A phenylalanine on a helix of the target sat at the centre of this binding site, surrounded by side chains from a nanobody's framework, CDR2 and CDR3. The target was a bacterial polymerase nucleotidyl transferase domain-containing protein, possibly a single domain of it. All structures and binding outcomes here came from prediction, not from measurement.

Target sequence: MRKEEVLALLRSRWPELCALGVAELYLFGSLARGEARPRSDVDLLVAFATPPGFEGYWRVKEFLESLLGRPVDLVMKGALKPWAVSEVLGEAVRVA

Starting nanobody: DVQLVESGGGLVQPGGSLRLSCAASGRTFSDYNFGWFRQAPGKEREFIGAIIKKGGRTYYAVSEKGRFTISRDNSKNTLYLQMNSLRPEDTAVYYCAAEGYYPEGSVEDFFDYWGQGTLVTVSS

Predicted starting complex, target first:
Amino acid sequence: MRKEEVLALLRSRWPELCALGVAELYLFGSLARGEARPRSDVDLLVAFATPPGFEGYWRVKEFLESLLGRPVDLVMKGALKPWAVSEVLGEAVRVA
Amino acid sequence: DVQLVESGGGLVQPGGSLRLSCAASGRTFSDYNFGWFRQAPGKEREFIGAIIKKGGRTYYAVSEKGRFTISRDNSKNTLYLQMNSLRPEDTAVYYCAAEGYYPEGSVEDFFDYWGQGTLVTVSS
């Protein structure tokens, strides 16, 4: 799946992601750089409106994997160390 | 804080079944969400599934495809992992874990309390 296709699909379902507690979502990694292989995992960075707990996190991950039809590496923005934040966000494409 | 001790690991033949137990002590067992993880030699720790404190809802990694079942017995303060149709690829150290009070991060980071693990070997 190409970068533009992933972004379009995620944006089309943004209200549902918000209903699951998502406040920010970013595409990063090989897809964001245009380097993805056809079966590459999708790397997404997420921030939630309130702390989600494991269940809130896992429900978003399941929704995204079902929507995209492939594994999603879902990383919480708050989990990044300060030095990684600038590097990841430098390549990231904001979904919404 | 909660302390977790896994048991029930051992040698089992391919196609066999095994039930792992995770005994919890310390804080109230019923207040925790629990997860099972495993780590094969030379590989990263892998999430198997979780069971939620309220209602006992379970979530599983897609790769398990119904071979594994998580349950809890609040009266015995014990978490279980029933593993069926075992394969050599299931050989790993199995860990139970409890969700922390204010977790952030990826799947593993939601779990602050970990047992020491129990070894499962699937071999003929």
């Amino acid at each position: 799946m190409r970068k533009e296709e992933v972004l379009a699909l995620l944006r089309s379902r943004w209200p549902e992601l918000c209903a699951l507690g998502v406040a920010e979502l970013y595409l990063f990694g090989s897809l964001a750089r245009g380097e993805a292989r056809p079966r590459s995992d999708v790397d997404l960075l997420v921030a939630f409106a309130t702390p989600p707990g494991f269940e809130g996190y896992w429900r978003v991950k399941e929704f995204l994997e079902s929507l995209l039809g492939r594994p999603v590496d879902l990383v919480m923005k708050g989990a990044l160390k300060p030095w990684a934040v600038s590097e990841v966000l430098g390549e990231a494409v904001r979904v919404a | 804080d909660v302390q977790l001790v896994e048991s029930g690991g051992g040698l089992v033949q391919p196609g066999g079944s095994l039930r792992l137990s995770c005994a919890a002590s310390g804080r109230t067992f019923s207040d925790y969400n629990f997860g099972w993880f495993r780590q094969a030699p030379g590989k990263e720790r892998e999430f198997i599934g979780a069971i939620i404190k309220k209602g006992g809802r379970t979530y599983y990694a897609v790769s398990e495809k119904g071979r594994f079942t998580i349950s809890r017995d609040n009266s015995k303060n014990t978490l279980y992992l029933q593993m069926n149709s075992l394969r050599p690829e299931d050989t790993a150290v199995y860990y139970c874990a409890a969700e922390g009070y204010y977790p952030e991060g990826s799947v593993e980071d939601f779990f602050d309390y970990w047992g020491q693990g129990t070894l499962v070997t699937v071999s003929s």

Residues are numbered sequentially along each chain, not by an antibody scheme. The central phenylalanine was target F54. Nanobody F47, A50, E99, F110 and F111 all lay against it, and E99 also hydrogen-bonded to its backbone. Further along the helix, target W58 met nanobody F47, Y59 and V107. In CDR2, I52 touched target E55, Y59 hydrogen-bonded to target E55 and R59, and R57 sat near the like charge of target R59. Each mutant was made from the best design so far and compared with it.

## Mutant 1: F110L/F111L

The CDR3 mutant F110L/F111L was predicted to bind far more weakly. Nanobody F110 had covered target G53, F54, Y57 and M76, while F111 leaned on F54. With leucines there, the nanobody could not be placed reliably. Leucine is hydrophobic but lacks a broad, flat face, so lost ring packing was a likely cause, at either position or both.

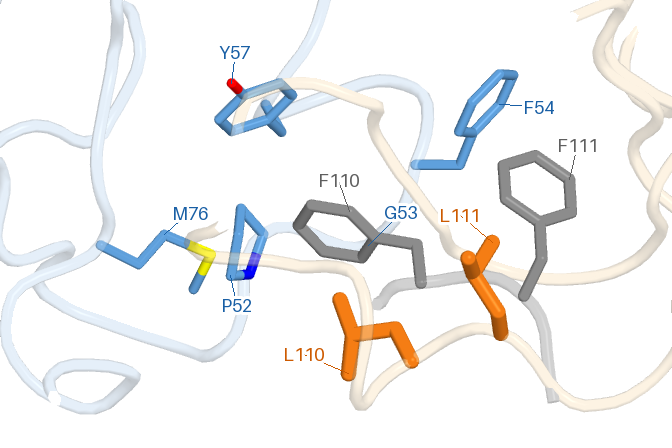
F110L/F111L beside target F54, Y57 and M76, with old side chains in gray, new ones in orange and target residues in blue. In every panel, a dashed line is a polar contact in that particular model; the discussion ignores those that don't recur across predictions.

## Mutant 2: Y102F

Y102F, in CDR3, left predicted binding about the same. Neither ring made a lasting contact with the target, so the tyrosine's hydroxyl probably had little to contribute. The starting design was kept.

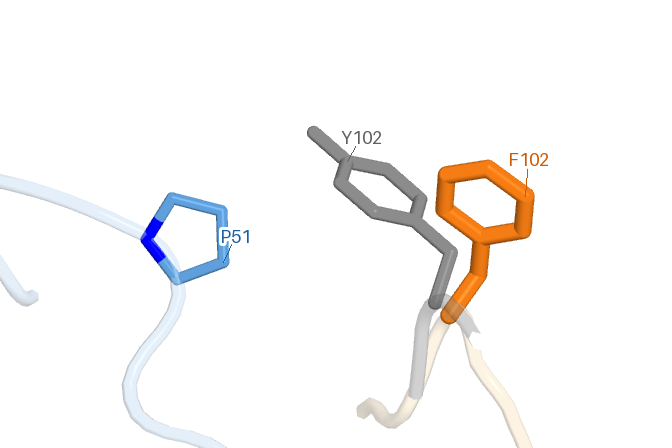
Y102F shown with target P51.

## Mutant 3: Y59F/S106D

Y59F/S106D was predicted to impair binding and was dropped. Nanobody F59 still rested on target E55 and W58 and also packed against R59, but without a hydroxyl it lost the hydrogen bonds to E55 and R59. In CDR3, S106 had grazed target Y57 and L74, whereas D106 found no consistent partner. The missing hydrogen bonds offered a plausible explanation, although the aspartate may have contributed.

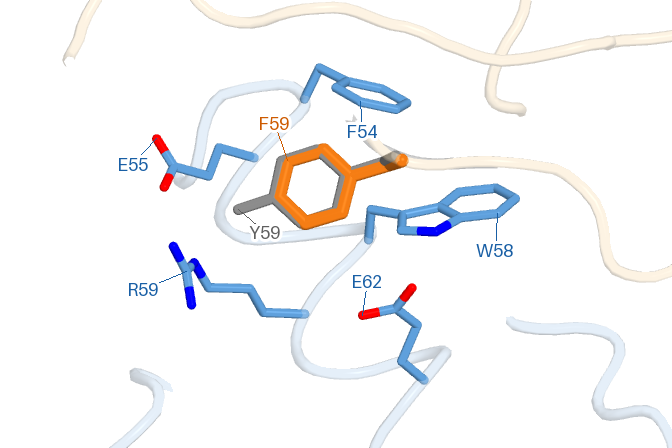
Y59F among target F54, E55, W58, R59 and E62.

## Mutant 4: F34M/P103S/S106I

With F34M/P103S/S106I, the modelled interface improved. Nanobody I106 packed against target V75, replacing serine's glancing touch with a nonpolar contact. Position 103 only traded a faint contact with target G53 for one with M76, and position 34, in CDR1, had no regular contact before or after. The isoleucine made the most visible difference, but its effect was not isolated. All three mutations were carried forward.

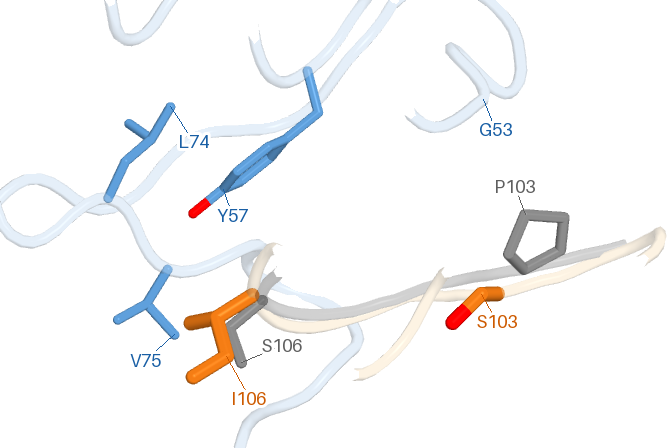
S106I and P103S with target G53, Y57, L74 and V75.

## Mutant 5: R57Y/V107Y

The predicted effect of R57Y/V107Y was strongly negative. In the best design so far, nanobody R57 formed a salt bridge with target E55 despite lying near R59, and V107 fitted against target F54 and W58. The mutant gave no dependable bound structure. Losing the charge pair, forcing a large ring into valine's space, or both could have been responsible.

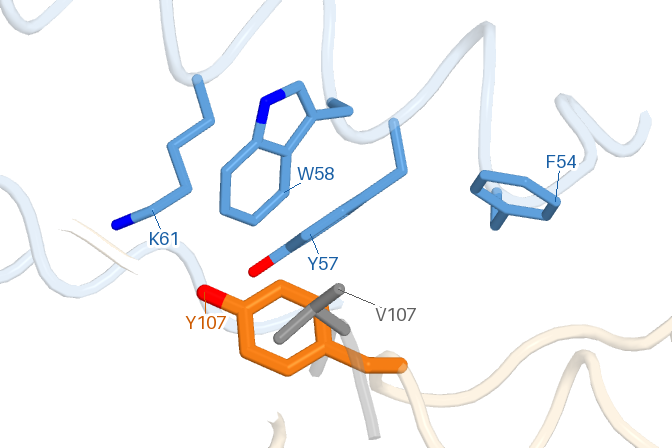
V107Y beside target F54, Y57, W58 and K61.

## Mutant 6: E104D/I106N

E104D/I106N made the modelled interface deteriorate sharply. Nanobody E104 had lain against target M76 and G78 and hydrogen-bonded to the G78 backbone, while I106 touched V75. The mutations shortened one CDR3 side chain and made the other polar. No convincing complex remained to show which change mattered.

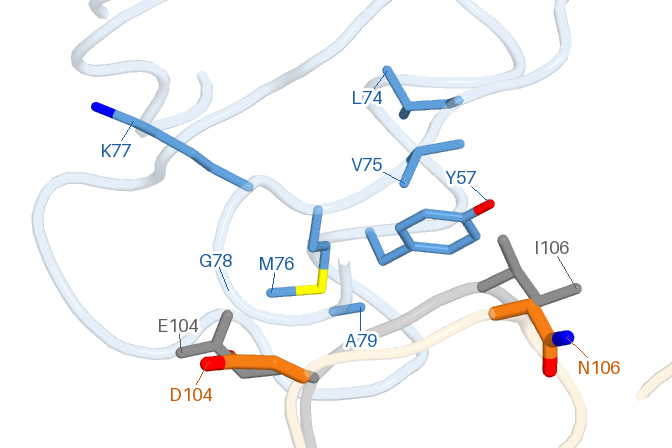
E104D/I106N with target Y57 and the stretch from L74 to A79.

## Mutant 7: E104D/I106V

E104D/I106V was predicted to bind much more weakly as well, with no settled placement on the target. Valine kept nanobody position 106 nonpolar and branched, so added polarity could not explain both results. The shared E104D was a tempting suspect, but both mutants had also removed the isoleucine that touched target V75. Neither was kept.

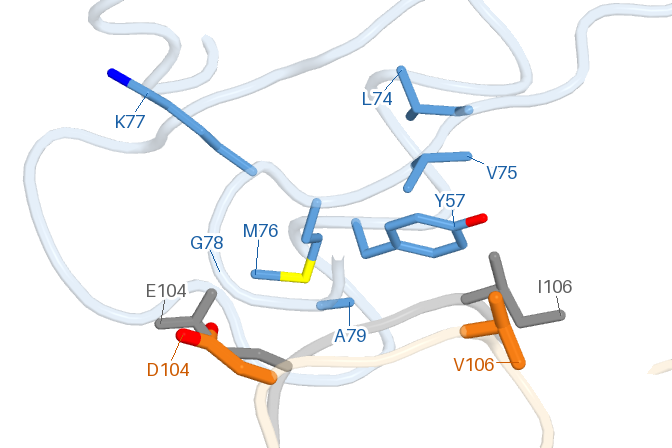
E104D/I106V near target Y57, V75, M76 and G78.

## Mutant 8: Y102P/E108A

Y102P/E108A was predicted to improve binding. Where the tyrosine had found no steady partner, nanobody P102 nestled against P51 and P52 in a target loop. Position 108 stayed out of regular contact. Elsewhere, nanobody S103 gained a backbone-to-backbone hydrogen bond with target P52, E104 reached P51 and Y59 reached E62. In exchange, nanobody I52 and E99 stopped packing against target F54, and Y59 against R59.

Proline restricts the backbone and may have held CDR3 in a shape that suited the target loop, though a contribution from E108A could not be excluded. Both mutations joined the best design so far.

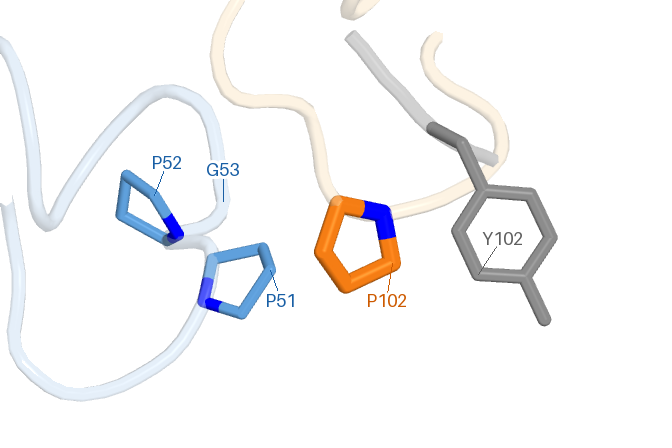
Y102P next to target P51, P52 and G53.

## Mutant 9: E104D

The single mutant E104D was predicted to bind more tightly and was carried forward. Nanobody D104 kept the backbone-to-backbone hydrogen bonds that E104 by now made with target G78 and A79, and gave up the contact with P51. The contacts alone did not explain the gain, although a shorter side chain may have fitted more easily.

This result shifted suspicion in mutants 6 and 7 toward the loss of I106. It did not settle the matter, because Y102P/E108A had altered the loop in between.

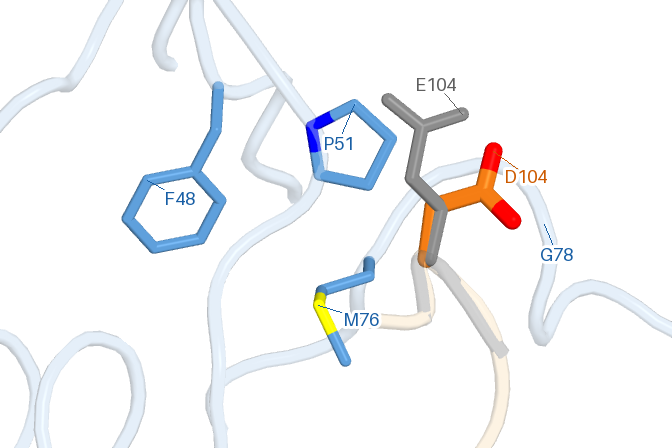
E104D among target F48, P51, M76 and G78.

## Mutant 10: I52R/D104W

I52R/D104W was predicted to impair binding severely, and no trustworthy arrangement of the two proteins emerged. Nanobody I52 had rested on target E55, so arginine might have paired with that acid, but it also added positive charge to a CDR2 already near target R59. Tryptophan at 104 may have been too bulky to let the backbone approach target G78 and A79. Either mutation could have done the damage.

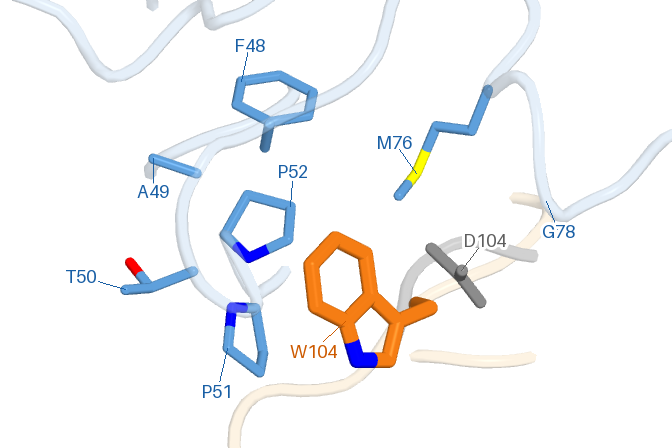
D104W with target F48, P51, P52, M76 and G78.

## Mutant 11: R57Y/P102L/F110H

For R57Y/P102L/F110H, the predicted effect was large and negative. Nanobody R57 had by this stage formed a salt bridge with target E62, P102 touched P51, and F110 lay across P52, G53, F54, Y57 and M76. The mutant removed a charge, freed the loop backbone and put a polar ring on a mostly nonpolar patch. Its position on the target was too uncertain to separate these effects.

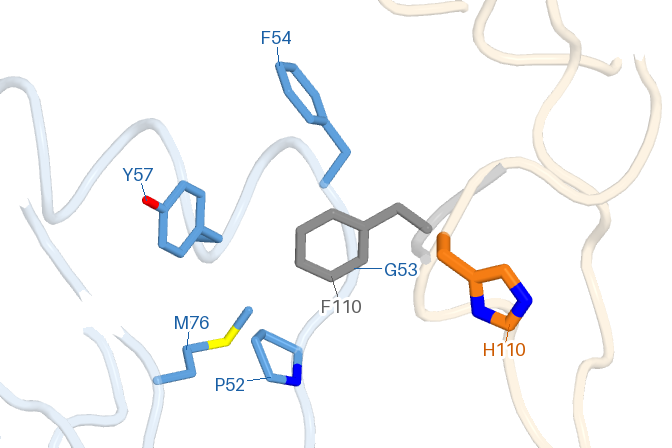
F110H, with the mutant laid onto the earlier design's pose, beside target P52, F54, Y57 and M76.

## Mutant 12: D104Q

With D104Q, the nanobody was predicted to bind more weakly. Yet Q104 kept the backbone bonds to target G78 and A79, added a hydrogen bond to the F48 backbone, and pressed against F48, P51 and M76. Nanobody E99 also regained its packing with target F54.

The extra contacts did not account for the result. Perhaps the negative charge helped, or the longer polar side chain was costly to accommodate. The latter would also fit aspartate's advantage over glutamate. D104 stayed.

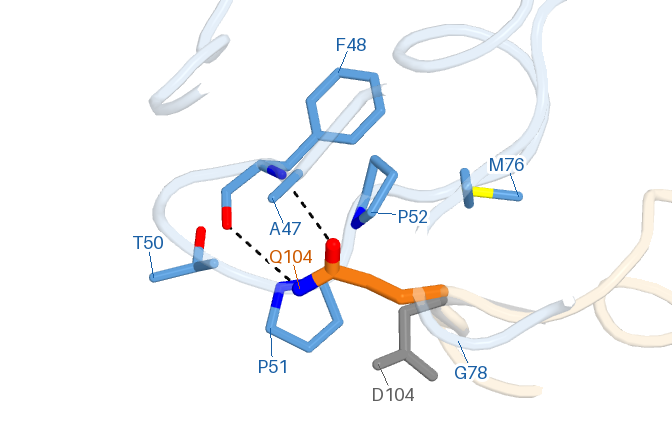
D104Q among target F48, P51, M76 and G78.

## Mutant 13: I106L

I106L had an essentially neutral predicted effect. Nanobody I106 now lay against target A79 rather than V75, and leucine did the same, while nanobody E99 picked up packing with target F54. The contact with A79 seemed to accept either shape of an equally large aliphatic side chain. The best design so far retained isoleucine.

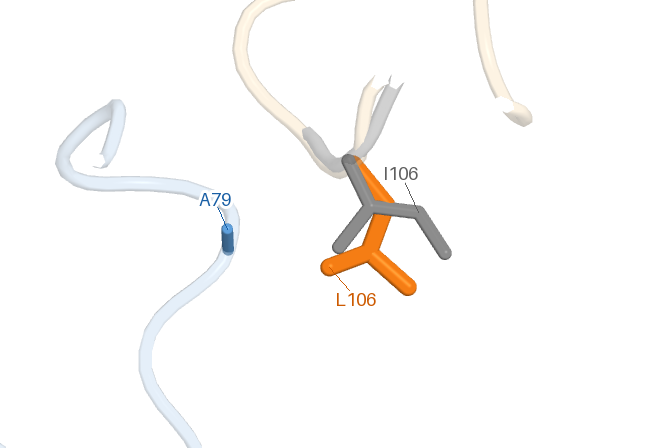
I106L next to target A79.

## Mutant 14: F110Y

F110Y was predicted to bind far more weakly. Nanobody F110 had sat against target P52, G53, F54, Y57 and M76, and one added hydroxyl was enough to leave no credible complex. The ring probably occupied a snug recess with no room or hydrogen-bond partner for that group. As a single mutation, this showed that position 110 was sensitive in its own right.

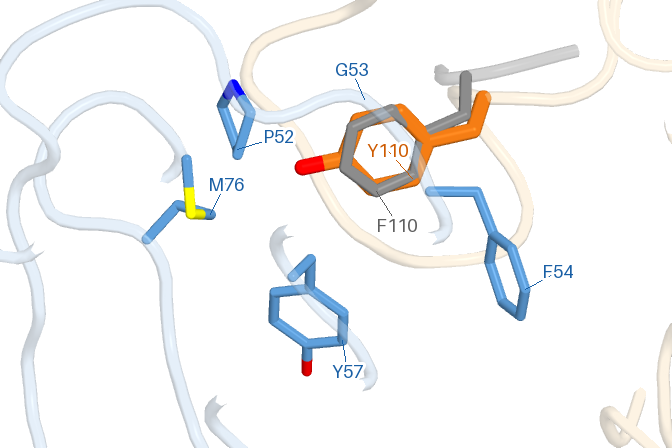
F110Y with target P52, G53, F54, Y57 and M76.

## Mutant 15: Y59H/S103M

With Y59H/S103M, the modelled interface deteriorated greatly and lost any well-defined geometry. Nanobody Y59 had spanned target F54, E55, W58 and E62 while hydrogen-bonding to E55, and the smaller histidine may have been unable to do both. S103 had bonded to target P52 through its backbone, which methionine could do in principle, although its bulk might have displaced the loop. The two effects were not separated.

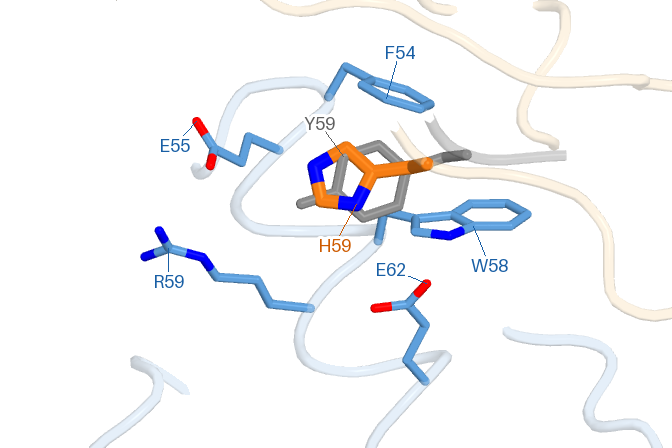
Y59H beside target F54, E55, W58, R59 and E62.

## Mutant 16: E99L/F110I

E99L/F110I had a strongly negative predicted effect, leaving the binding mode unresolved. Leucine's side chain could not reproduce the hydrogen bond from nanobody E99 to the backbone of target F54. Isoleucine at 110 put a branched chain where a flat ring had met target F54, Y57 and M76. Either loss might have been enough.

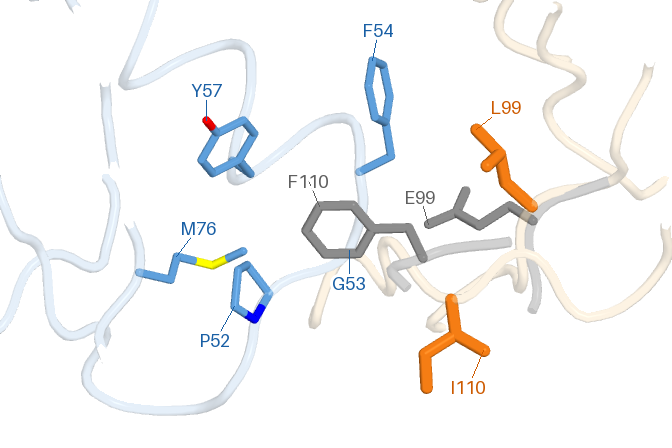
F110I and E99L, with the mutant laid onto the earlier design's pose, near target G53, F54, Y57 and M76.

## Mutant 17: Y59F/F110W

Y59F/F110W was predicted to impair binding greatly, and the nanobody again had no reliable position. Y59F removed the hydroxyl that had bonded to target E55, while F110W enlarged the ring lying against target F54, Y57 and M76. Crowding at 110 would agree with the F110Y result, but Y59F had also been part of an earlier predicted loss.

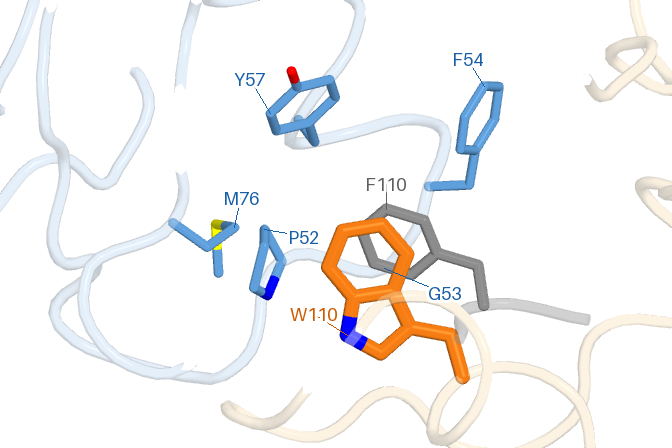
F110W among target P52, G53, F54, Y57 and M76.

## The best design and what the predictions favored

The best design overall was mutant 9, which carried F34M/Y102P/P103S/E104D/S106I/E108A. It was predicted to bind far more tightly than the starting nanobody, and its interface was modelled with confidence.

Final sequence: DVQLVESGGGLVQPGGSLRLSCAASGRTFSDYNMGWFRQAPGKEREFIGAIIKKGGRTYYAVSEKGRFTISRDNSKNTLYLQMNSLRPEDTAVYYCAAEGYPSDGIVADFFDYWGQGTLVTVSS

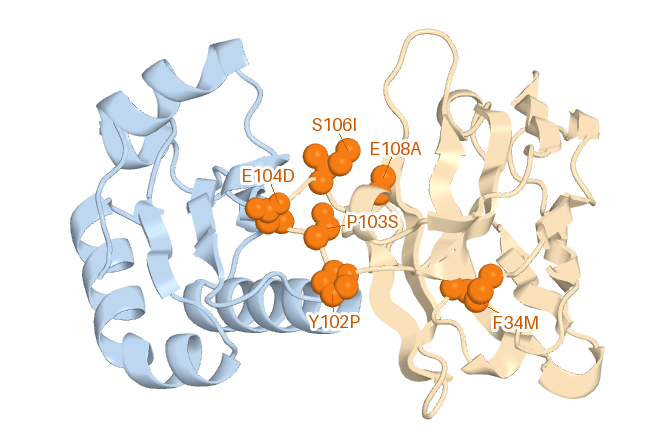
The whole final complex, with the target in pale blue, the nanobody in pale orange and the side chains that differ from the start as orange spheres.

The predictions favored a close-fitting nonpolar surface around target F54, Y57 and W58, supplied by nanobody F47, A50, V107, F110 and F111. The clearest preference was for phenylalanine at 110. Tyrosine alone caused a large predicted loss, as did every combination containing leucine, histidine, isoleucine or tryptophan there. Around this core, the favored design kept nanobody Y59 bonded to target E55, E99 bonded to the F54 backbone, I52 against E55 and R57 paired with E62. These were only ever mutated alongside other positions, so their individual importance remained uncertain.

The predicted gains came with changes in the middle of CDR3. The favored loop had a proline at 102 against target P51, a serine at 103 with its backbone bonded to P52, and a short, acidic aspartate at 104 with its backbone bonded to G78 and A79. Isoleucine or leucine at 106 covered target A79. F34M and E108A travelled with these changes but made no steady contact of their own.

For this target, the predictions argued against altering the ring at nanobody position 110 or lengthening the side chain at 104, even when that added contacts. More tentatively, they also disfavored adding bulk at 107 and removing the polar groups at 57, 59 and 99.